Biochemist: Which surface does this 72-residue minibinder cover on its target, a green-plant peptidyl-tRNA hydrolase?

The target sequence is: MPSANSGVDEYEELAKKYEDFKMVLVVRNDLKMGKGKIAAQCSHATLGVYKHLLRRGPSILRRWEYCAQVKVVVKAETEADILALQSQARAVGLPTHITIDAGRTQIAPNSRTVMAIVGPAKLVDDVTGHLKLL

The starting binder is: RLAPVRRILRSALERGQDPLIVIDLPPAEIEELLRQIRAIPGLDAIFERFEVEQVGDTLTFVPRSAVRRARR

The two are predicted to dock like this:
Amino acid sequence: MPSANSGVDEYEELAKKYEDFKMVLVVRNDLKMGKGKIAAQCSHATLGVYKHLLRRGPSILRRWEYCAQVKVVVKAETEADILALQSQARAVGLPTHITIDAGRTQIAPNSRTVMAIVGPAKLVDDVTGHLKLL
Amino acid sequence: RLAPVRRILRSALERGQDPLIVIDLPPAEIEELLRQIRAIPGLDAIFERFEVEQVGDTLTFVPRSAVRRARR
Repeated sequence: MPSANSGVDEYEELAKKYEDFKMVLVVRNDLKMGKGKIAAQCSHATLGVYKHLLRRGPSILRRWEYCAQVKVVVKAETEADILALQSQARAVGLPTHITIDAGRTQIAPNSRTVMAIVGPAKLVDDVTGHLKLL
Repeated sequence: RLAPVRRILRSALERGQDPLIVIDLPPAEIEELLRQIRAIPGLDAIFERFEVEQVGDTLTFVPRSAVRRARR
């Protein structure tokens, strides 16, 4: 009886406490990715966090979908910034996913390109609200 | 379900950092959202700070500062 969703919802308490949910996509601006690559990397990040939430957090996934799947796009300037933001998101209990690029193009192999964060708008703002627009 | 979307937009205005915002709604709901934004004092400032683009079920708020920066 191996079921990935035997009633476990790791984010249920967030869904009970908060009504407004959004996704933030944090793009590595220093990598100078072209438009097509940014679009693809954001798509991968969105899909990665979505798949995680299908298994581990359907409650907040439903909340976010009810909020029109709002996505907010911001930038960060280094890999260290991305990792620090991920640590901050984890500290407040927010799911994340970081897209890792295989390095087919002009950027370094295994570059962390885009991070997706999903959660209550207030908590997501605590983590990313200082970041500048892309 | 439009209330959460309006609150997220108001928060963006209040923070003064104009990120790219992408929303997925059926066209009829997009029309209603935009009508509500225009009718709410202070929230209608969205149209001064963002270019608003609709393609099908997708509504995108593109910061005007980002548009000018990209054109330089």

Structural biologist: It covers the target strand from K71 to V74, the preceding stretch from Y66, a charged patch at E19, D20 and K22, and the C-terminal region from D125. The binder's first strand pairs with the target strand, and its first helix lies alongside. All structures and binding effects here are computed, not measured. The starting binder is the current lead until something outscores it.

Biochemist: What does D24Q do in the first round?

Structural biologist: Predicted affinity holds steady. Binder D24, in the first strand, makes a backbone hydrogen bond with target A68 and a salt bridge with target K71. Glutamine keeps the backbone bond and trades the bridge for contact with target Q69, suggesting that the charge is dispensable.

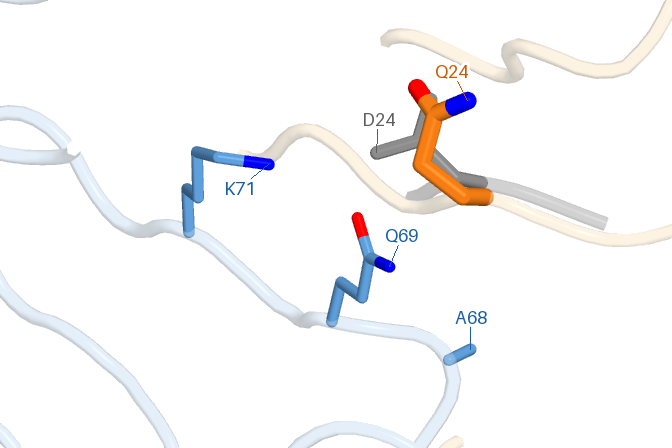
D24Q is shown with the old side chain gray, the new one orange, and target A68, Q69 and K71 blue. These views use one predicted model apiece and draw its polar contacts as dashes; the text goes by what most predictions agree on, which may be fewer bonds.

Biochemist: And P19E, in the loop before that strand?

Structural biologist: It scores level with the current lead. Glutamate rests against target V72 as proline does, but brings a negative charge near target D125. Meanwhile binder R15 gains a salt bridge to D125, leaves target G129 and approaches the like-charged target K22. These gains and costs may cancel.

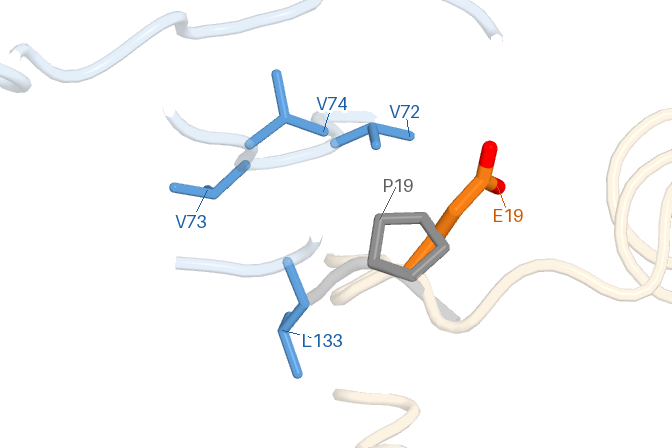
P19E is shown with target V72, V73, V74 and L133.

Biochemist: How does R7N fare, in the first helix?

Structural biologist: Predicted affinity falls. Binder R7 forms salt bridges with target E19 and D20, which a short, neutral asparagine cannot make. Their loss is a plausible cause, although the mutant cannot be placed reliably on the target.

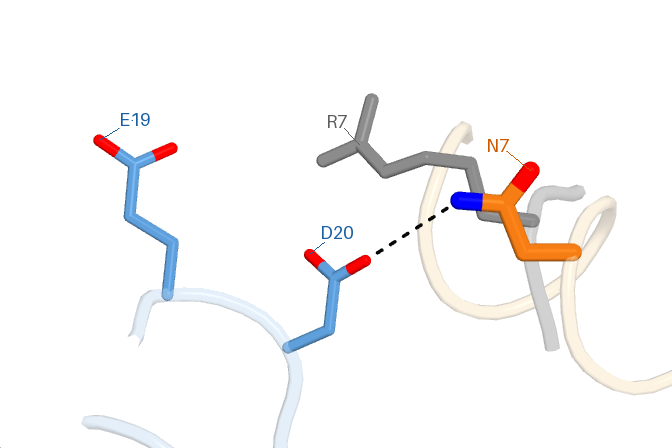
R7N is shown with target E19 and D20.

Biochemist: What about D24T?

Structural biologist: It is expected to bind about as well as the current lead. Threonine keeps the backbone bond to target A68 and touches target Q69 instead of bridging to K71. Nearby, binder I23 gains contact with target A68, while binder I21 loses target V72. Even a branched side chain seems acceptable here.

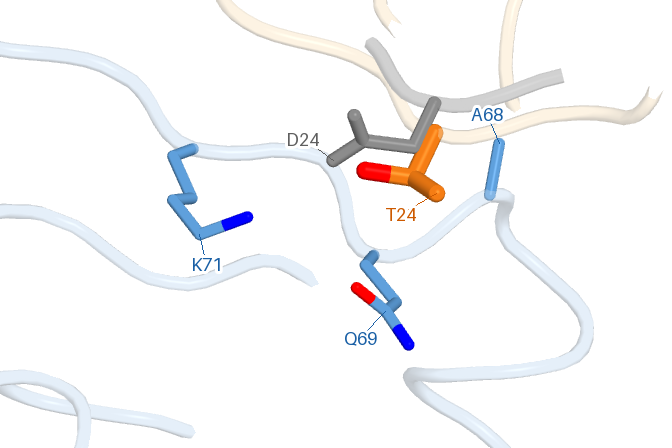
D24T is shown with target A68, Q69 and K71.

Biochemist: What happens with R7K?

Structural biologist: It underperforms in silico, and its position on the target is uncertain. Lysine preserves the positive charge, so charge alone appears insufficient. Arginine's longer reach and broad guanidinium group may be what lets it engage target E19 and D20 together.

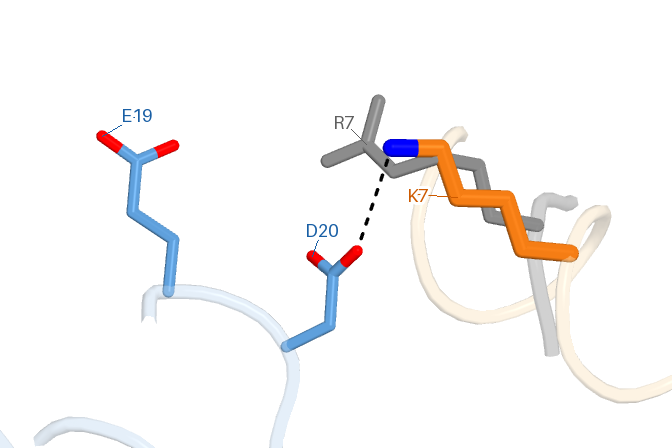
R7K is shown with target E19 and D20.

Biochemist: And Q17R, in the loop after the first helix?

Structural biologist: Predicted affinity is essentially unchanged. Binder Q17 lies against target G129 and H130 and hydrogen-bonds to the H130 backbone. Arginine stays against G129 and bonds to that backbone instead, while binder I21 loses target V72. One bond to the target's main chain apparently substitutes for another.

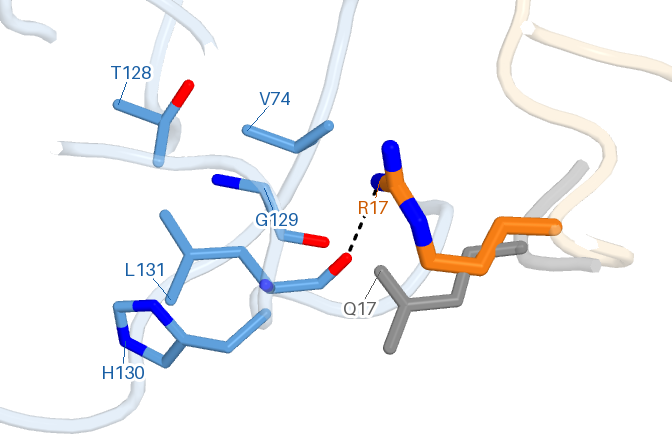
Q17R is shown with target T128, G129, H130 and L131.

Biochemist: What does A66V do in the fourth helix?

Structural biologist: It scores about the same as the current lead. Alanine only grazes target L133, and valine grazes both L133 and L134, probably burying too little extra surface to matter. Binder Q17 also loses its contacts with target H130, without an evident net cost.

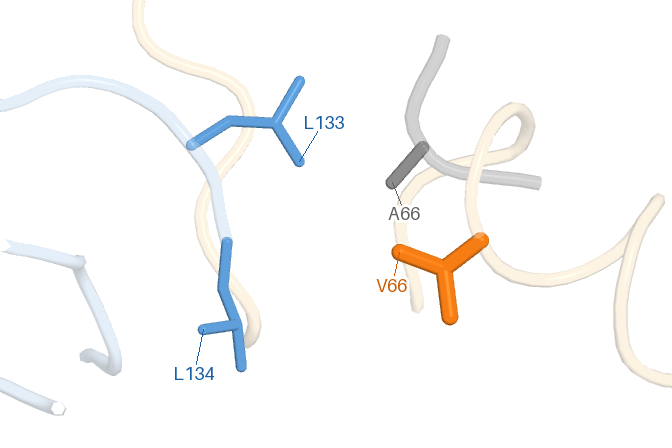
A66V is shown with target L133 and L134.

Biochemist: How about R15Q, in the first helix?

Structural biologist: There is no clear change in predicted affinity. Binder R15 leans on target D125 and G129, whereas glutamine hydrogen-bonds to D125. A neutral polar group seems an adequate partner for that acid.

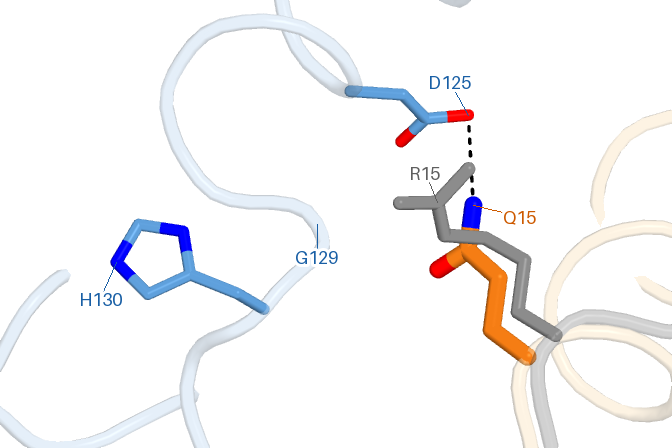
R15Q is shown with target D125, G129 and H130.

Biochemist: What comes of I21Y, in the first strand?

Structural biologist: It is expected to be a weaker binder. Binder I21 makes a nonpolar contact with target V72. A large aromatic ring may not fit beside the paired strands, but there is no dependable model of the mutant complex to confirm that.

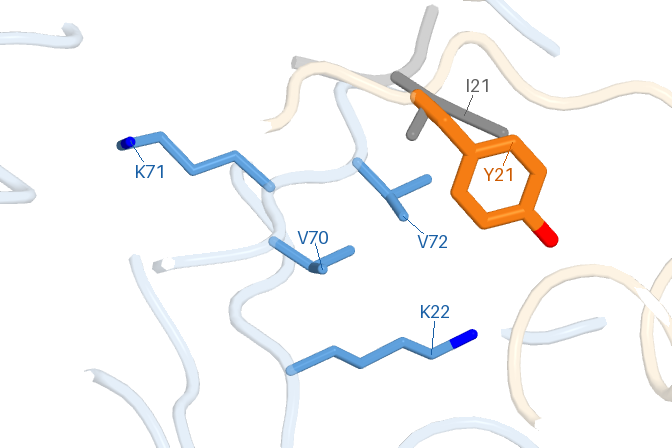
I21Y is shown with target K22, V70, K71 and V72.

Biochemist: And V22Y, next door?

Structural biologist: It scores below the current lead. Binder V22 pairs with target K71 backbone to backbone, and with tyrosine the binding arrangement becomes uncertain. Tyrosine could make the same bond, so that contact alone does not explain the result. Its bulk might disturb the pairing.

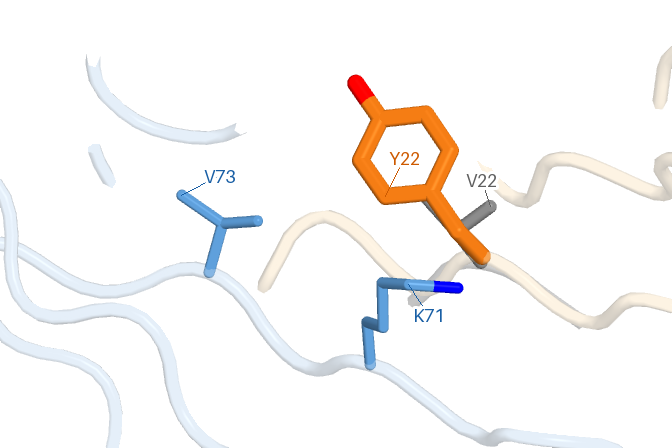
V22Y is shown with target K71 and V73.

Biochemist: What does the round with P19A give?

Structural biologist: Predicted affinity rises, and this mutant becomes the current lead. Proline sits against target V72, whereas alanine only brushes V72, V73, V74 and L133. The gains lie elsewhere: binder D18 forms a backbone hydrogen bond with target L133, binder R15 makes a salt bridge with target D125, and binder I8 reaches target D20. Binder R15 and Q17 give up target G129 and H130, respectively. Since glutamate brings no benefit here, removing proline is evidently not enough. A small, uncharged replacement may let the loop settle more favorably.

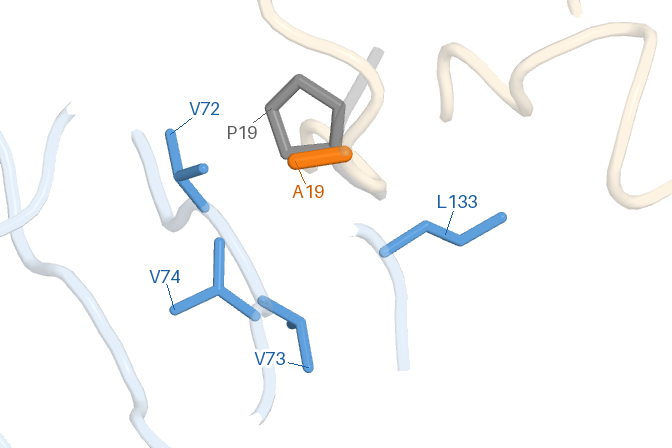
P19A is shown with target V72, V73, V74 and L133.

Biochemist: With P19A carried forward, what does L25F do?

Structural biologist: It underperforms the current lead in silico. In the loop after the binder's first strand, both leucine and phenylalanine contact target A68, and the mutant adds a backbone hydrogen bond from binder R1 to target Y66. The contacts leave the decline unexplained.

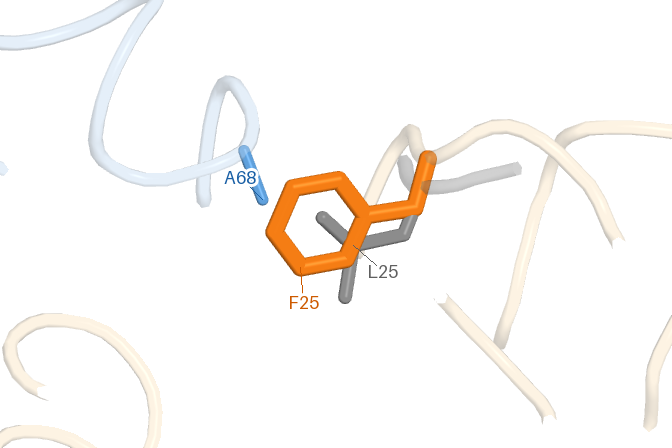
L25F is shown with target A68.

Biochemist: And Q17W?

Structural biologist: Predicted affinity falls. In the current lead, binder Q17 hydrogen-bonds to target D125. Tryptophan spreads over target K22, D125 and G129 and bonds to the G129 backbone, and binder R1 again gains its bond to target Y66. However, binder R15 loses its packing and salt bridge with target D125, and binder I8 loses target D20. The ring may displace more useful interactions than it supplies.

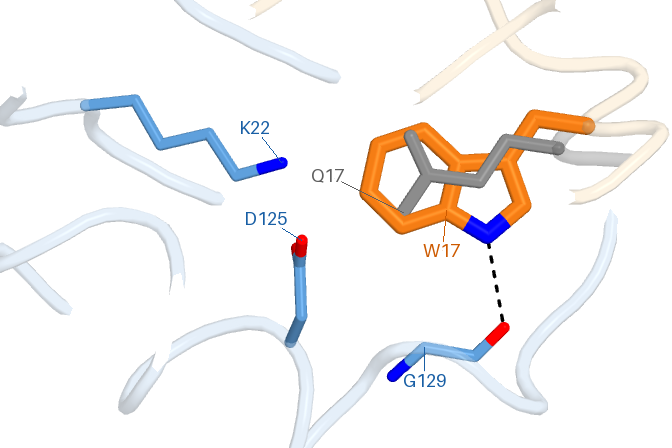
Q17W is shown with target K22, D125 and G129.

Biochemist: How does D24N compare?

Structural biologist: It scores on a par with the current lead and is not kept. Asparagine retains the backbone bond to target A68 and replaces the salt bridge to target K71 with a hydrogen bond, which appears to serve equally well.

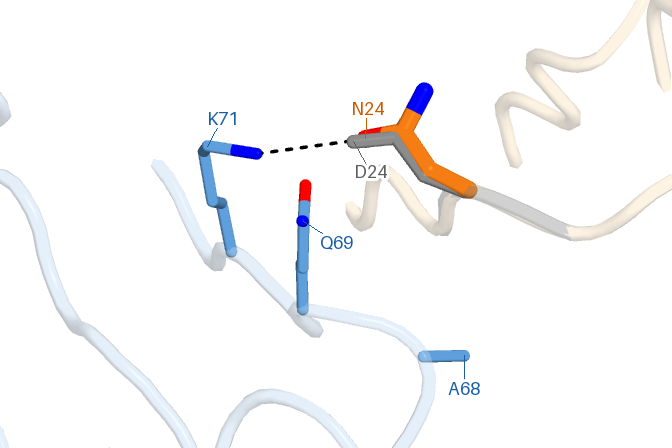
D24N is shown with target A68, Q69 and K71.

Biochemist: What about R7F?

Structural biologist: It scores far below the current lead, with no trustworthy placement on the target. Phenylalanine offers target E19 and D20 neither a positive charge nor side-chain hydrogen bonds. Asparagine and lysine at least remain polar, which may explain their smaller penalties.

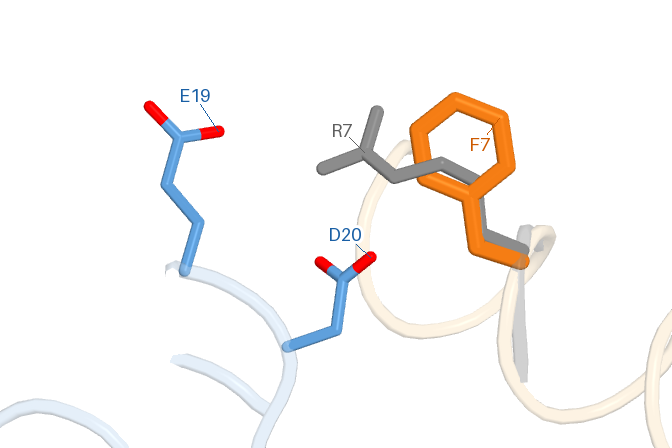
R7F is shown with target E19 and D20.

Biochemist: And A12I, in the first helix?

Structural biologist: It is expected to be a much stronger binder, and becomes the current lead. Binder A12 has no consistent contact with the target, and isoleucine only skims target K22 and V72. Binder Q17 now lies against target G129 and hydrogen-bonds to the backbones of target T128 and L131, while binder I21 loses target V72. The larger nonpolar side chain may fill space between the binder's helix and strand and so position the loop. Its own light contacts hardly explain so large a gain.

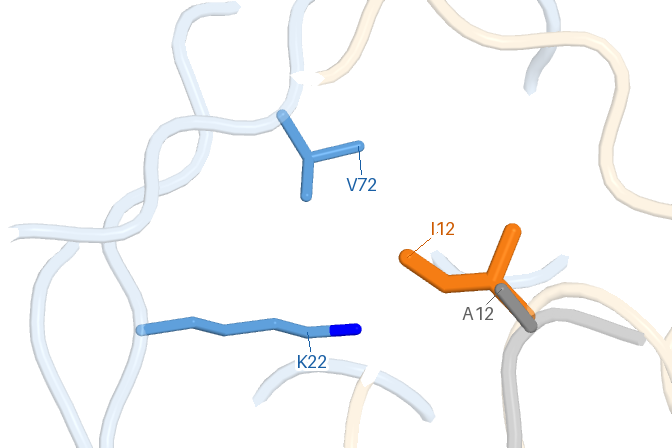
A12I is shown with target K22 and V72.

Biochemist: With both A12I and P19A in place, what does D24N do?

Structural biologist: Predicted affinity again stays level, so aspartate remains. This time asparagine loses the salt bridge to target K71 with no hydrogen bond in its place. The backbone bond to target A68 persists, as in every variant at this position.

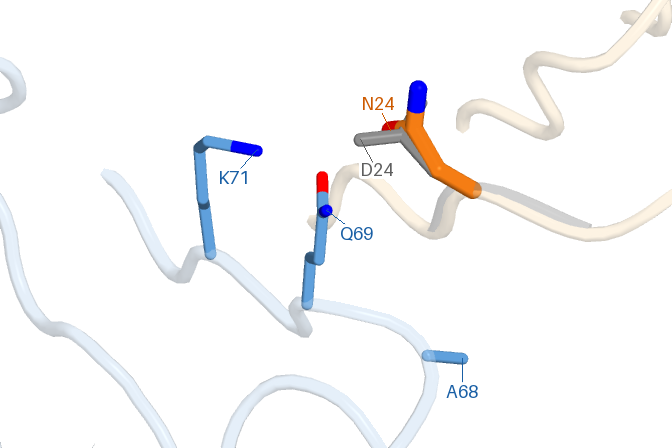
D24N is shown with target A68, Q69 and K71.

Biochemist: How about V67L, in the fourth helix?

Structural biologist: It roughly ties with the current lead in silico. Neither valine nor leucine makes lasting contact with the target, so this conservative mutation probably has little to act on.

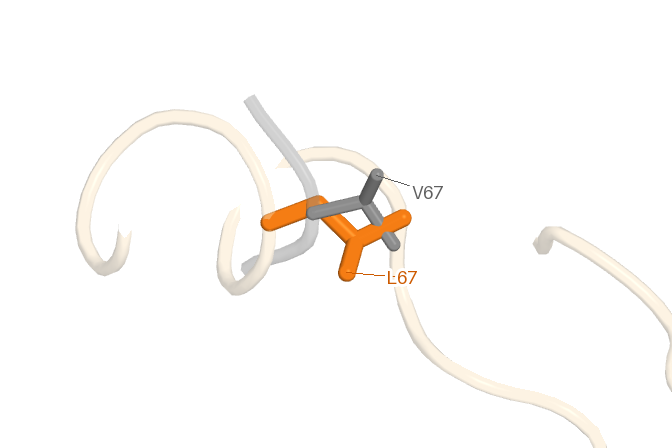
V67L is shown with no target residue near enough to draw.

Biochemist: What happens with R15E?

Structural biologist: It scores below the current lead. Binder R15 rests against target D125, while glutamate loses that contact and only brushes target G129. Given that neutral glutamine is tolerated in the starting binder, repulsion between the two acids is a likelier cause than the missing positive charge alone.

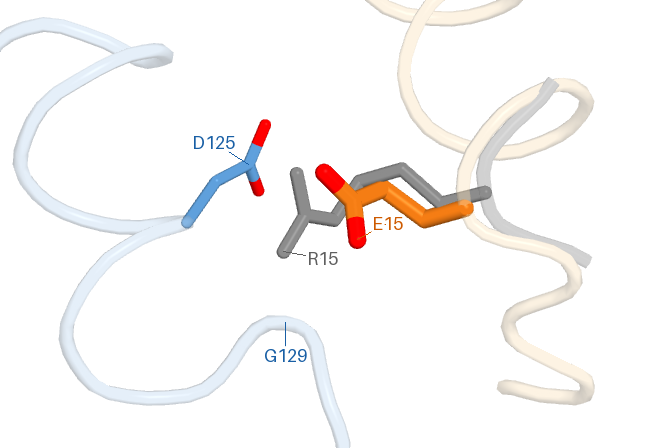
R15E is shown with target D125 and G129.

Biochemist: Which design comes out best overall?

Structural biologist: The one carrying A12I and P19A. It scores far above the starting binder, and its interface is predicted with confidence.

Its sequence is: RLAPVRRILRSILERGQDALIVIDLPPAEIEELLRQIRAIPGLDAIFERFEVEQVGDTLTFVPRSAVRRARR

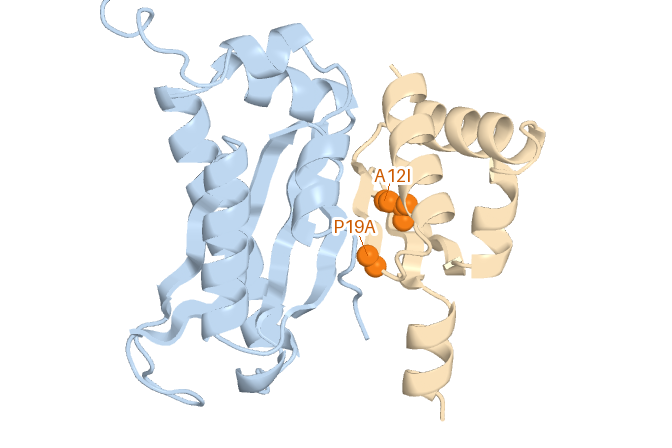
The final complex shows the target in pale blue and the binder in pale orange, with the A12I and P19A side chains as orange spheres.

Biochemist: So what does this target want from a binder?

Structural biologist: The predictions favor an interface built on backbone pairing, with binder D18, L20, V22 and D24 bonded to target L133, V73, K71 and A68, respectively. Alongside, binder R7 bridges target E19 and D20, binder I8 covers target D20, K22 and V70, and binder S11 and R15 meet target D125. At the edges, binder R1 and P4 touch target Y66 and C67, and binder P63 and R69 touch target L133 and L134.

For binder side chains, they favor arginine at 7, nonpolar isoleucine at 12 and a small alanine at 19, the latter two probably acting through their neighbors. Positions 15 and 17 suit hydrogen-bond donors such as arginine or glutamine. Position 24 accepts several polar residues, and the modest nonpolar mutations at 66 and 67 make little difference. The predictions argue against replacing binder R7, even with lysine, against an acid at 15, and against the bulky aromatics tried at 17, 21, 22 and 25.